Engineer: The target is the L25 domain of the large ribosomal subunit protein bL25 from an unclassified cyanobacterium, and the binder is a nanobody. Both chains are numbered sequentially from their first residue.
Target: MAAPTAQEISNKLEMFERDTTITPRKIRSIGLIPATIYGKHFEPMSIQVNAHDFQLMLQRGIRNFELNGCGKTIEAKVHQLQKVSTKEQVLHAEFLVTGK
Starting nanobody: EVQLVESGGGLVQPGGSLRLSCTTSTSLSSFTYFGWYRQAPGKQRELVASIFSDGITFYADSMKGRFTISRDNARNTVFLEMNNLTTEDTAVYYCNATRRTSSGRYLEYWGQGTQVTVSS

The two are predicted to dock like this:
């Protein structure tokens, strides 16, 4: 059999400013996940990301993301995930900045 | 070049057990993710079980309690232990892995598959 070939998979994830006028439960009901980006010498950001895309990327073992949006591109890793205990459904994510 | 080689498939009677192996050509520590998938004739490939680099596991609902995924770093091998097999478990089983390169890119690999047949 032919040797398997590597296929590159994307770690790019679009982010949006957190909508602070609605509850986190409401954010999730419209298909988004609330998240926080923080790091040394980094002003913390409250964001939201597409739930389906994020959860599929996590399911494929991606933990380091290129976050694009809000006029910025941020390299960050998942530091903590708050999940529903019986599923891979993510309730909240904390991203730690790893690059510029 | 990274390679994944599955083994351990075969013919087994209903109620029986098999242990599948996926051996890598490189250290398991270079991978962020391993998964076992299966594809039965006429059906789409489906996730069976996953193990992440931090040791957390996930199982599809229909496999919960019957299947166990594990890894042996010394042997560069990921296992799928399958118990209480039924004819509905008949499929080709594939090893899947994800590696993060030094440049931060993610690469996905698939093995060639190993046949599991559950029959009287």
């Amino acid at each position: 059999m032919a040797a398997p070939t590597a296929q590159e998979i994307s770690n790019k994830l679009e982010m949006f400013e957190r909508d602070t006028t609605i509850t986190p439960r409401k954010i999730r009901s419209i298909g988004l996940i609330p998240a926080t980006i923080y790091g040394k010498h980094f002003e913390p950001m409250s964001i939201q990301v597409n739930a389906h895309d994020f959860q599929l990327m996590l399911q494929r073992g991606i933990r380091n993301f290129e976050l694009n949006g809000c006029g910025k591109t941020i390299e960050a890793k998942v530091h903590q995930l708050q999940k529903v205990s019986t599923k891979e459904q993510v309730l909240h994510a904390e991203f730690l900045v790893t690059g510029k | 070049e990274v390679q994944l080689v599955e083994s351990g498939g075969g013919l087994v009677q209903p109620g029986g057990s098999l242990r599948l192996s996926c051996t890598t050509s490189t250290s398991l520590s270079s991978f962020t993710y391993f998964g076992w998938y299966r594809q039965a004739p006429g059906k789409q490939r489906e996730l069976v079980a996953s193990i992440f680099s931090d040791g957390i596991t996930f199982y599809a609902d229909s496999m919960k309690g019957r299947f166990t995924i594990s890894r042996d770093n010394a042997r560069n091998t990921v296992f799928l232990e399958m118990n209480n097999l039924t004819t509905e478990d008949t499929a080709v089983y594939y090893c899947n892995a994800t590696r993060r390169t030094s440049s931060g890119r993610y690469l996905e690999y698939w093995g060639q598959g190993t046949q599991v047949t559950v029959s009287s």

Analyst: The structures are computed models, and each result is a predicted shift in binding that nobody has measured.

Engineer: Start with G104T in CDR3. G104 only grazes N11 of the target. Can the mutation be regarded as beneficial for engagement of the target?

Analyst: No, it is predicted to be detrimental, so the baseline stays as it is. T104 brushes N11 and E75, and F52 elsewhere loses its contact with Q59. Perhaps the bulkier, branched side chain fits poorly where glycine had none.

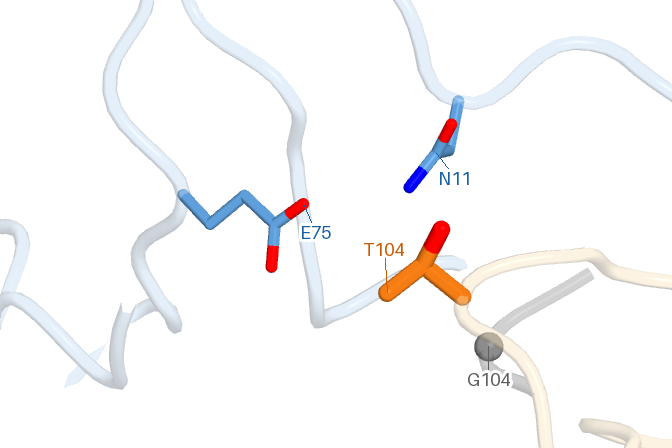
G104T with the old side chain in gray, the new one in orange, and target residues N11 and E75 in blue. The close-ups each come from a single predicted structure, whose polar contacts are dashed; the text goes by what most predictions agree on, which may be fewer bonds.

Engineer: Next is Y33L in CDR1. Y33 lies against the target's R60 and G61. Does this substitution tend to improve or spoil binding?

Analyst: It seems to do neither, by the prediction, and the baseline is kept. L33 still covers R60 and G61, though F52 again loses Q59. Leucine's greasy bulk may be enough to stand in for the ring here.

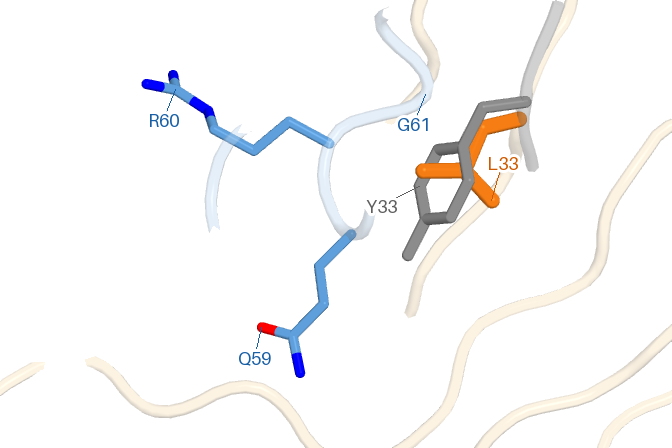
Y33L beside target residues Q59, R60 and G61.

Engineer: Now Y106V in CDR3. Y106 is paired with I9 of the target backbone to backbone. Its side chain rests against I9, N11, I62 and N64, and hydrogen-bonds to the backbone of R63 and N64 and to the N64 side chain. Is the mutation bad news for binding?

Analyst: Yes, very bad news: predicted binding falls sharply, and the baseline is unchanged. The model no longer settles on a trustworthy complex, so there are no new contacts to read. Valine lacks both the ring and the hydroxyl, and either loss could matter.

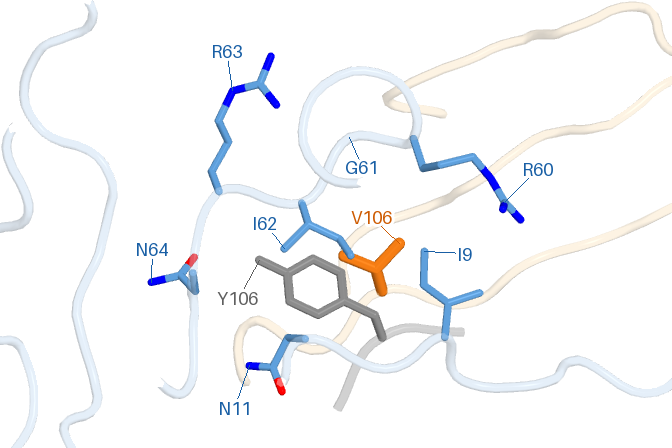
Y106V, with target residues I9, N11, R60, G61, I62, R63 and N64 drawn.

Engineer: Back to position 33, where tyrosine covers R60 and G61. True or false: Y33W strengthens binding to the target.

Analyst: False; binding is predicted to be essentially unchanged, and Y33 stays. W33 keeps both contacts and adds a side-chain hydrogen bond to the backbone of Q59. Meanwhile F52 loses Q59 and Y106 loses its packing against I9, so gains and losses may cancel.

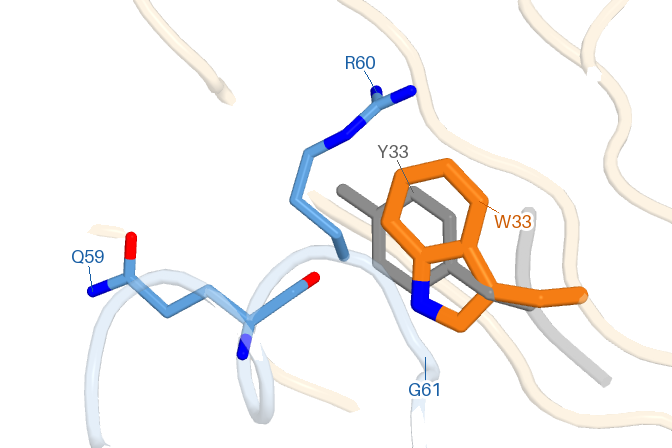
Y33W near target residues Q59, R60 and G61.

Engineer: Next, F58Y in CDR2. F58 sits against the target's E88. Can adding this hydroxyl be regarded as beneficial?

Analyst: Yes, the prediction is that it is beneficial, and Y58 enters the baseline. The listed contact is the same, Y58 against E88, so the contacts don't explain the gain. A polar hydroxyl may simply be more at ease near a charged residue.

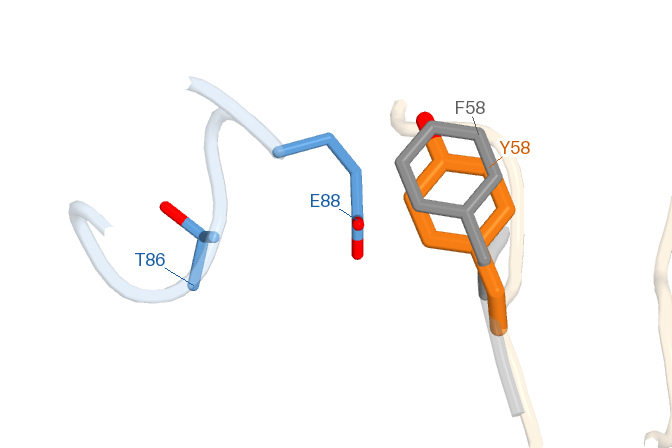
F58Y, shown with target residues T86 and E88.

Engineer: Y106F keeps the ring in CDR3 and removes only the hydroxyl, the group behind those side-chain hydrogen bonds to R63 and N64. Does that tend to improve or spoil binding?

Analyst: It tends to spoil it, and by a large margin in the prediction. The baseline keeps Y106. Again the model finds no reliable complex. Since phenylalanine retains the aromatic ring, the missing hydroxyl is the likely culprit.

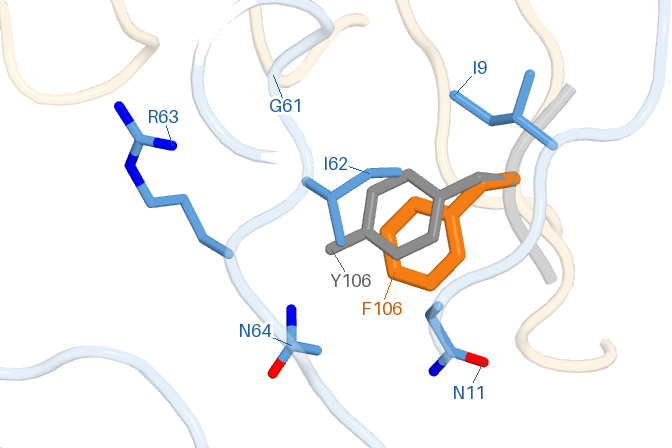
Y106F among target residues I9, N11, G61, I62, R63 and N64.

Engineer: Y58 now sits against E88, an acid. Is Y58R bad news for the binder?

Analyst: Neither good nor bad, as predicted, so Y58 remains. R58 does form a salt bridge with E88, but it also comes close to K83, which carries the same positive charge. That repulsion may offset the attraction.

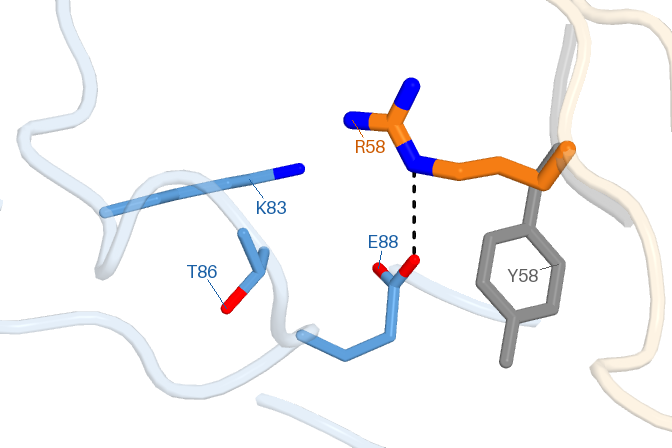
Y58R with target residues K83, T86 and E88.

Engineer: Then F52L, also in CDR2. In the current baseline F52 lies against the target's G61 and R63. True or false: this mutation strengthens binding.

Analyst: True, predicted binding improves, and L52 joins the baseline. L52 itself makes only light contact with L58, Q59, R60, G61 and R63. Around it, Y58 moves onto Q59, and N96 and T98 hydrogen-bond to R60, while T32 and Y33 lose contacts with G61. The smaller side chain may leave its neighbors room to settle.

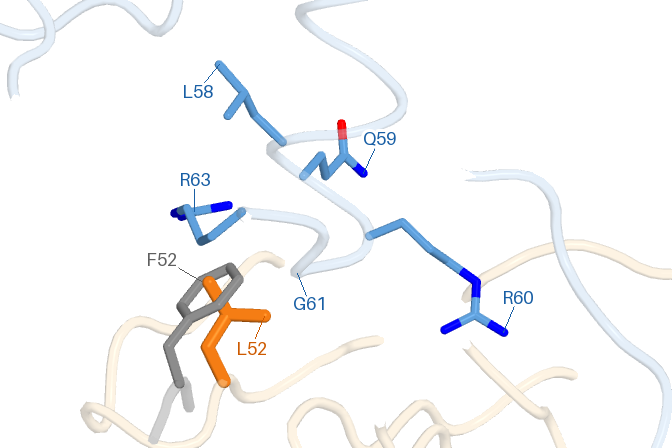
F52L over target residues L58, Q59, R60, G61 and R63.

Engineer: With L52 lightly touching those five residues, can L52W be regarded as beneficial?

Analyst: No, it is predicted to be detrimental, and L52 stays. W52 gains a side-chain hydrogen bond to the backbone of L58 and lies against Q59. However, Y58 leaves Q59 and T98 gives up its bond to the R60 side chain for one to the backbone. Bulk seems unwelcome here.

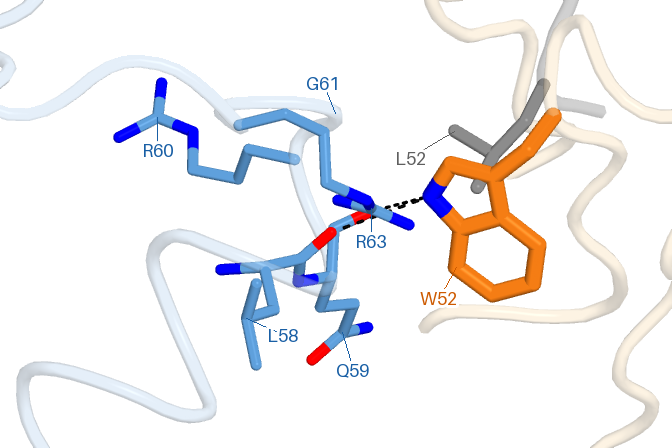
L52W and the target residues L58, Q59, R60, G61 and R63.

Engineer: At position 33, the baseline's tyrosine now rests on R60. Does Y33N tend to improve or spoil binding?

Analyst: It tends to spoil it, according to the prediction, so Y33 is retained. N33 touches G61 instead of R60, and N96 and T98 both lose their hydrogen bonds to R60. A small polar side chain probably cannot replace the ring's broad surface.

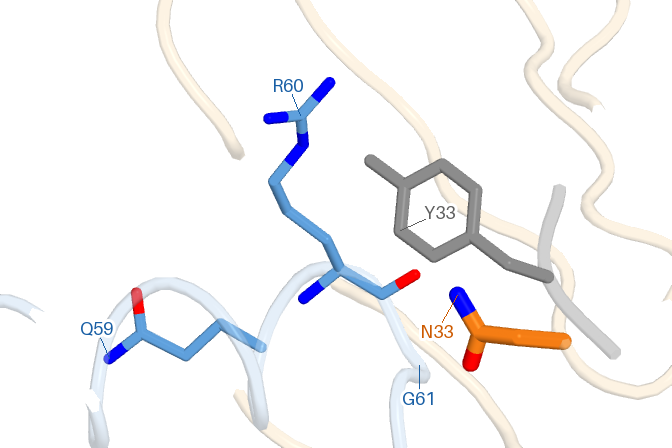
Y33N near target residues Q59, R60 and G61.

Engineer: Y58 now lies against Q59. Would Y58F, which takes the hydroxyl away again, be bad news?

Analyst: No, neither good nor bad in the prediction; the baseline keeps Y58. F58 holds the same contact with Q59, and Y33 picks up Q59 as well. With L52 in place, the ring appears to do the work and the hydroxyl adds little.

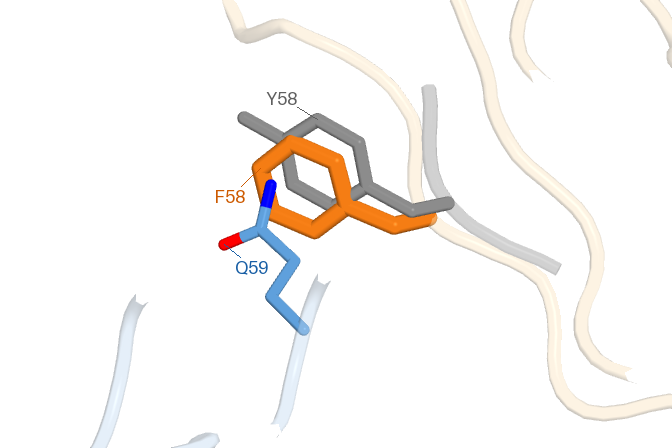
Y58F against target residue Q59.

Engineer: True or false: Y33F, which strips the hydroxyl from the ring resting on R60, strengthens binding.

Analyst: False; predicted binding is essentially unchanged, and Y33 stays. F33 covers R60 just as tyrosine does. The ring seems to be what counts at this spot, not the hydroxyl.

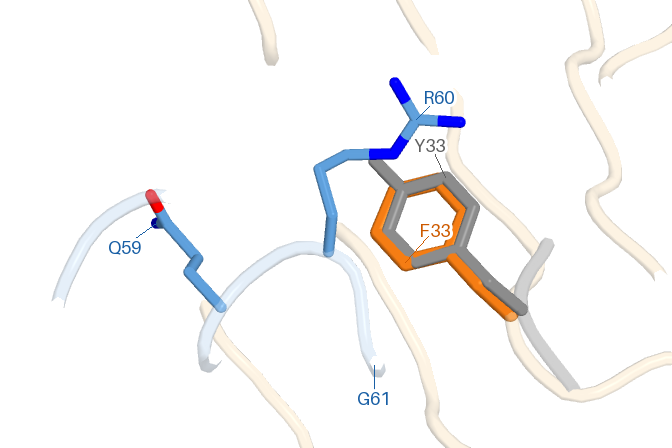
Y33F with target residues Q59, R60 and G61 drawn.

Engineer: R60 is positively charged, and Y33 lies on it. Can Y33D, which brings in a negative charge, be regarded as beneficial?

Analyst: No, it is predicted to be detrimental, and the baseline is unaltered. D33 still touches R60, but no salt bridge appears. Losing the aromatic surface probably costs more than the nearby opposite charge returns.

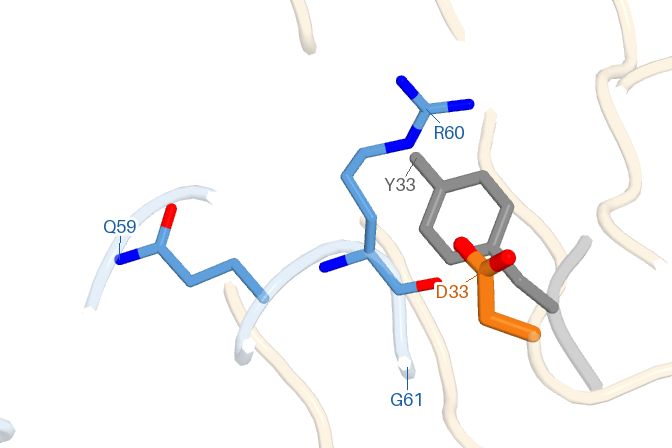
Y33D beside target residues Q59, R60 and G61.

Engineer: Next door in CDR1, T32 only grazes the target's G61. Does T32Y tend to improve or spoil binding?

Analyst: It tends to spoil it, in the prediction, so T32 stays. Y32 has no lasting contact with the target. Elsewhere T98 gains I9 while Y106 loses its packing there. The larger ring may simply not fit at this edge.

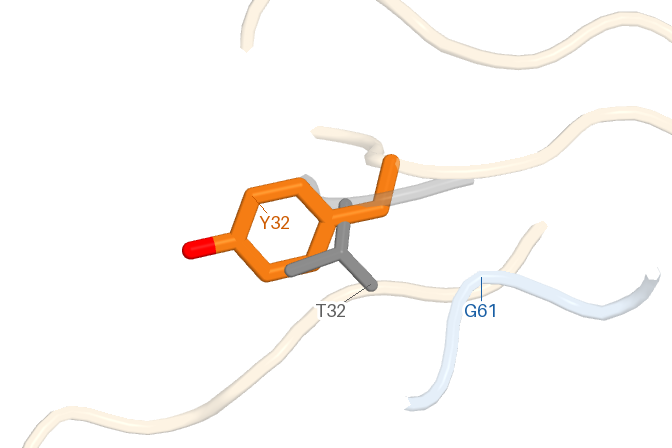
T32Y, with target residue G61 drawn.

Engineer: Y33L comes round again, now with L52 and Y58 in the baseline and Y33 resting on R60. Is it bad news this time?

Analyst: Yes, and seriously so: the predicted loss is large, and Y33 is kept. L33 touches R60 and G61, and L52 and Y58 gain contacts with R63 and E88. But N96 and T98 lose their hydrogen bonds to R60, which may be part of the cost. The same mutation made no difference in the starting design, so its effect depends on its neighbors.

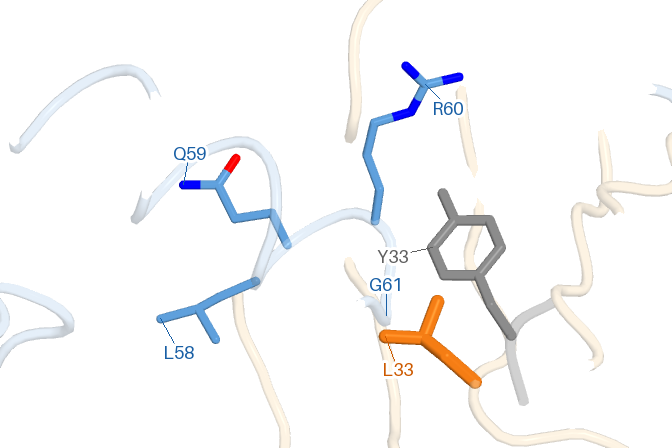
Y33L in the later baseline, with target residues L58, Q59, R60 and G61.

Engineer: On to L107F in CDR3, where L107 sits against the target's A6 and E8. True or false: it strengthens binding.

Analyst: True, binding is predicted to improve, and F107 enters the baseline. F107 lies against Q7 and E8. T32 now packs on G61 and hydrogen-bonds to the backbone of R60, and the framework residue Y37 hydrogen-bonds to R60. Some contacts go, including Y58 with Q59. A wider aromatic surface may suit this loop better.

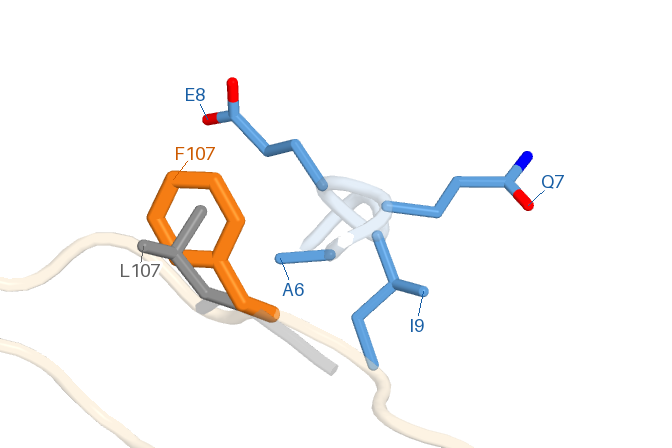
L107F along target residues A6, Q7, E8 and I9.

Engineer: Finally G104S, a smaller step than threonine. G104 grazes N11. Can it be regarded as beneficial?

Analyst: No, it is predicted to be inconsequential, and G104 stays. S104 rests on N64, and Y106 and F107 gain contacts with N64 and A6, but R100 loses N64. The small side chain seems to be tolerated without adding anything.

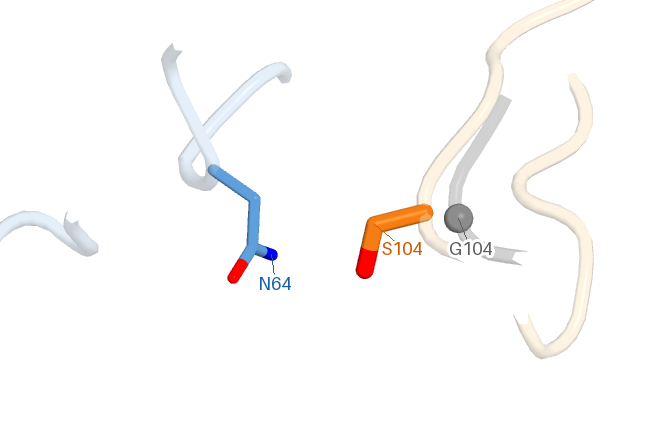
G104S close to target residue N64.

Engineer: Which design comes out best overall?

Analyst: The one carrying F52L, F58Y and L107F. It is predicted to bind far better than the starting nanobody, and its modelled interface is confident.
Final nanobody: EVQLVESGGGLVQPGGSLRLSCTTSTSLSSFTYFGWYRQAPGKQRELVASILSDGITYYADSMKGRFTISRDNARNTVFLEMNNLTTEDTAVYYCNATRRTSSGRYFEYWGQGTQVTVSS

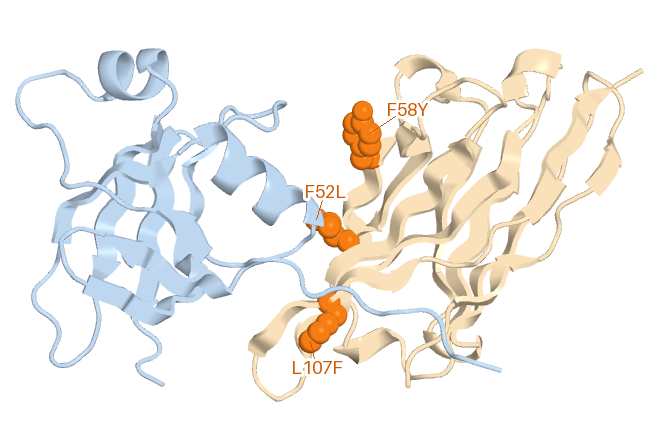
The whole final complex, with the target in pale blue, the binder in pale orange, and the side chains that differ from the start as orange spheres.

Engineer: What does this target want from a binder?

Analyst: The predictions favor a nanobody whose CDR3 runs along the loop from A6 to N11 while CDR1 and CDR2 cover the stretch from Q59 to R63.

Position 106 is the most demanding. It wants tyrosine, ring and hydroxyl together, since both valine and phenylalanine are predicted to be ruinous.

Position 33 wants an aromatic over R60. Phenylalanine matches tyrosine in the improved baseline, and tryptophan matched it in the starting one. Asparagine and aspartate are worse, and leucine is safe only in the original setting.

At 52, leucine is favored over phenylalanine and tryptophan, so avoid bulky rings there. At 58, an aromatic serves well. Its hydroxyl helped before F52L but made no difference afterwards, and arginine's salt bridge brought no gain.

At 107, phenylalanine is favored over leucine. Keep 104 small: serine is neutral and threonine worse, though they were tried in different baselines. Keep threonine at 32, where tyrosine is worse.

R60 draws a salt bridge from E108 and hydrogen bonds from T32, Y37, N96 and T98, while E8 pairs with R105. None of these except T32 was mutated, so their importance is only inferred from the model. They look worth preserving.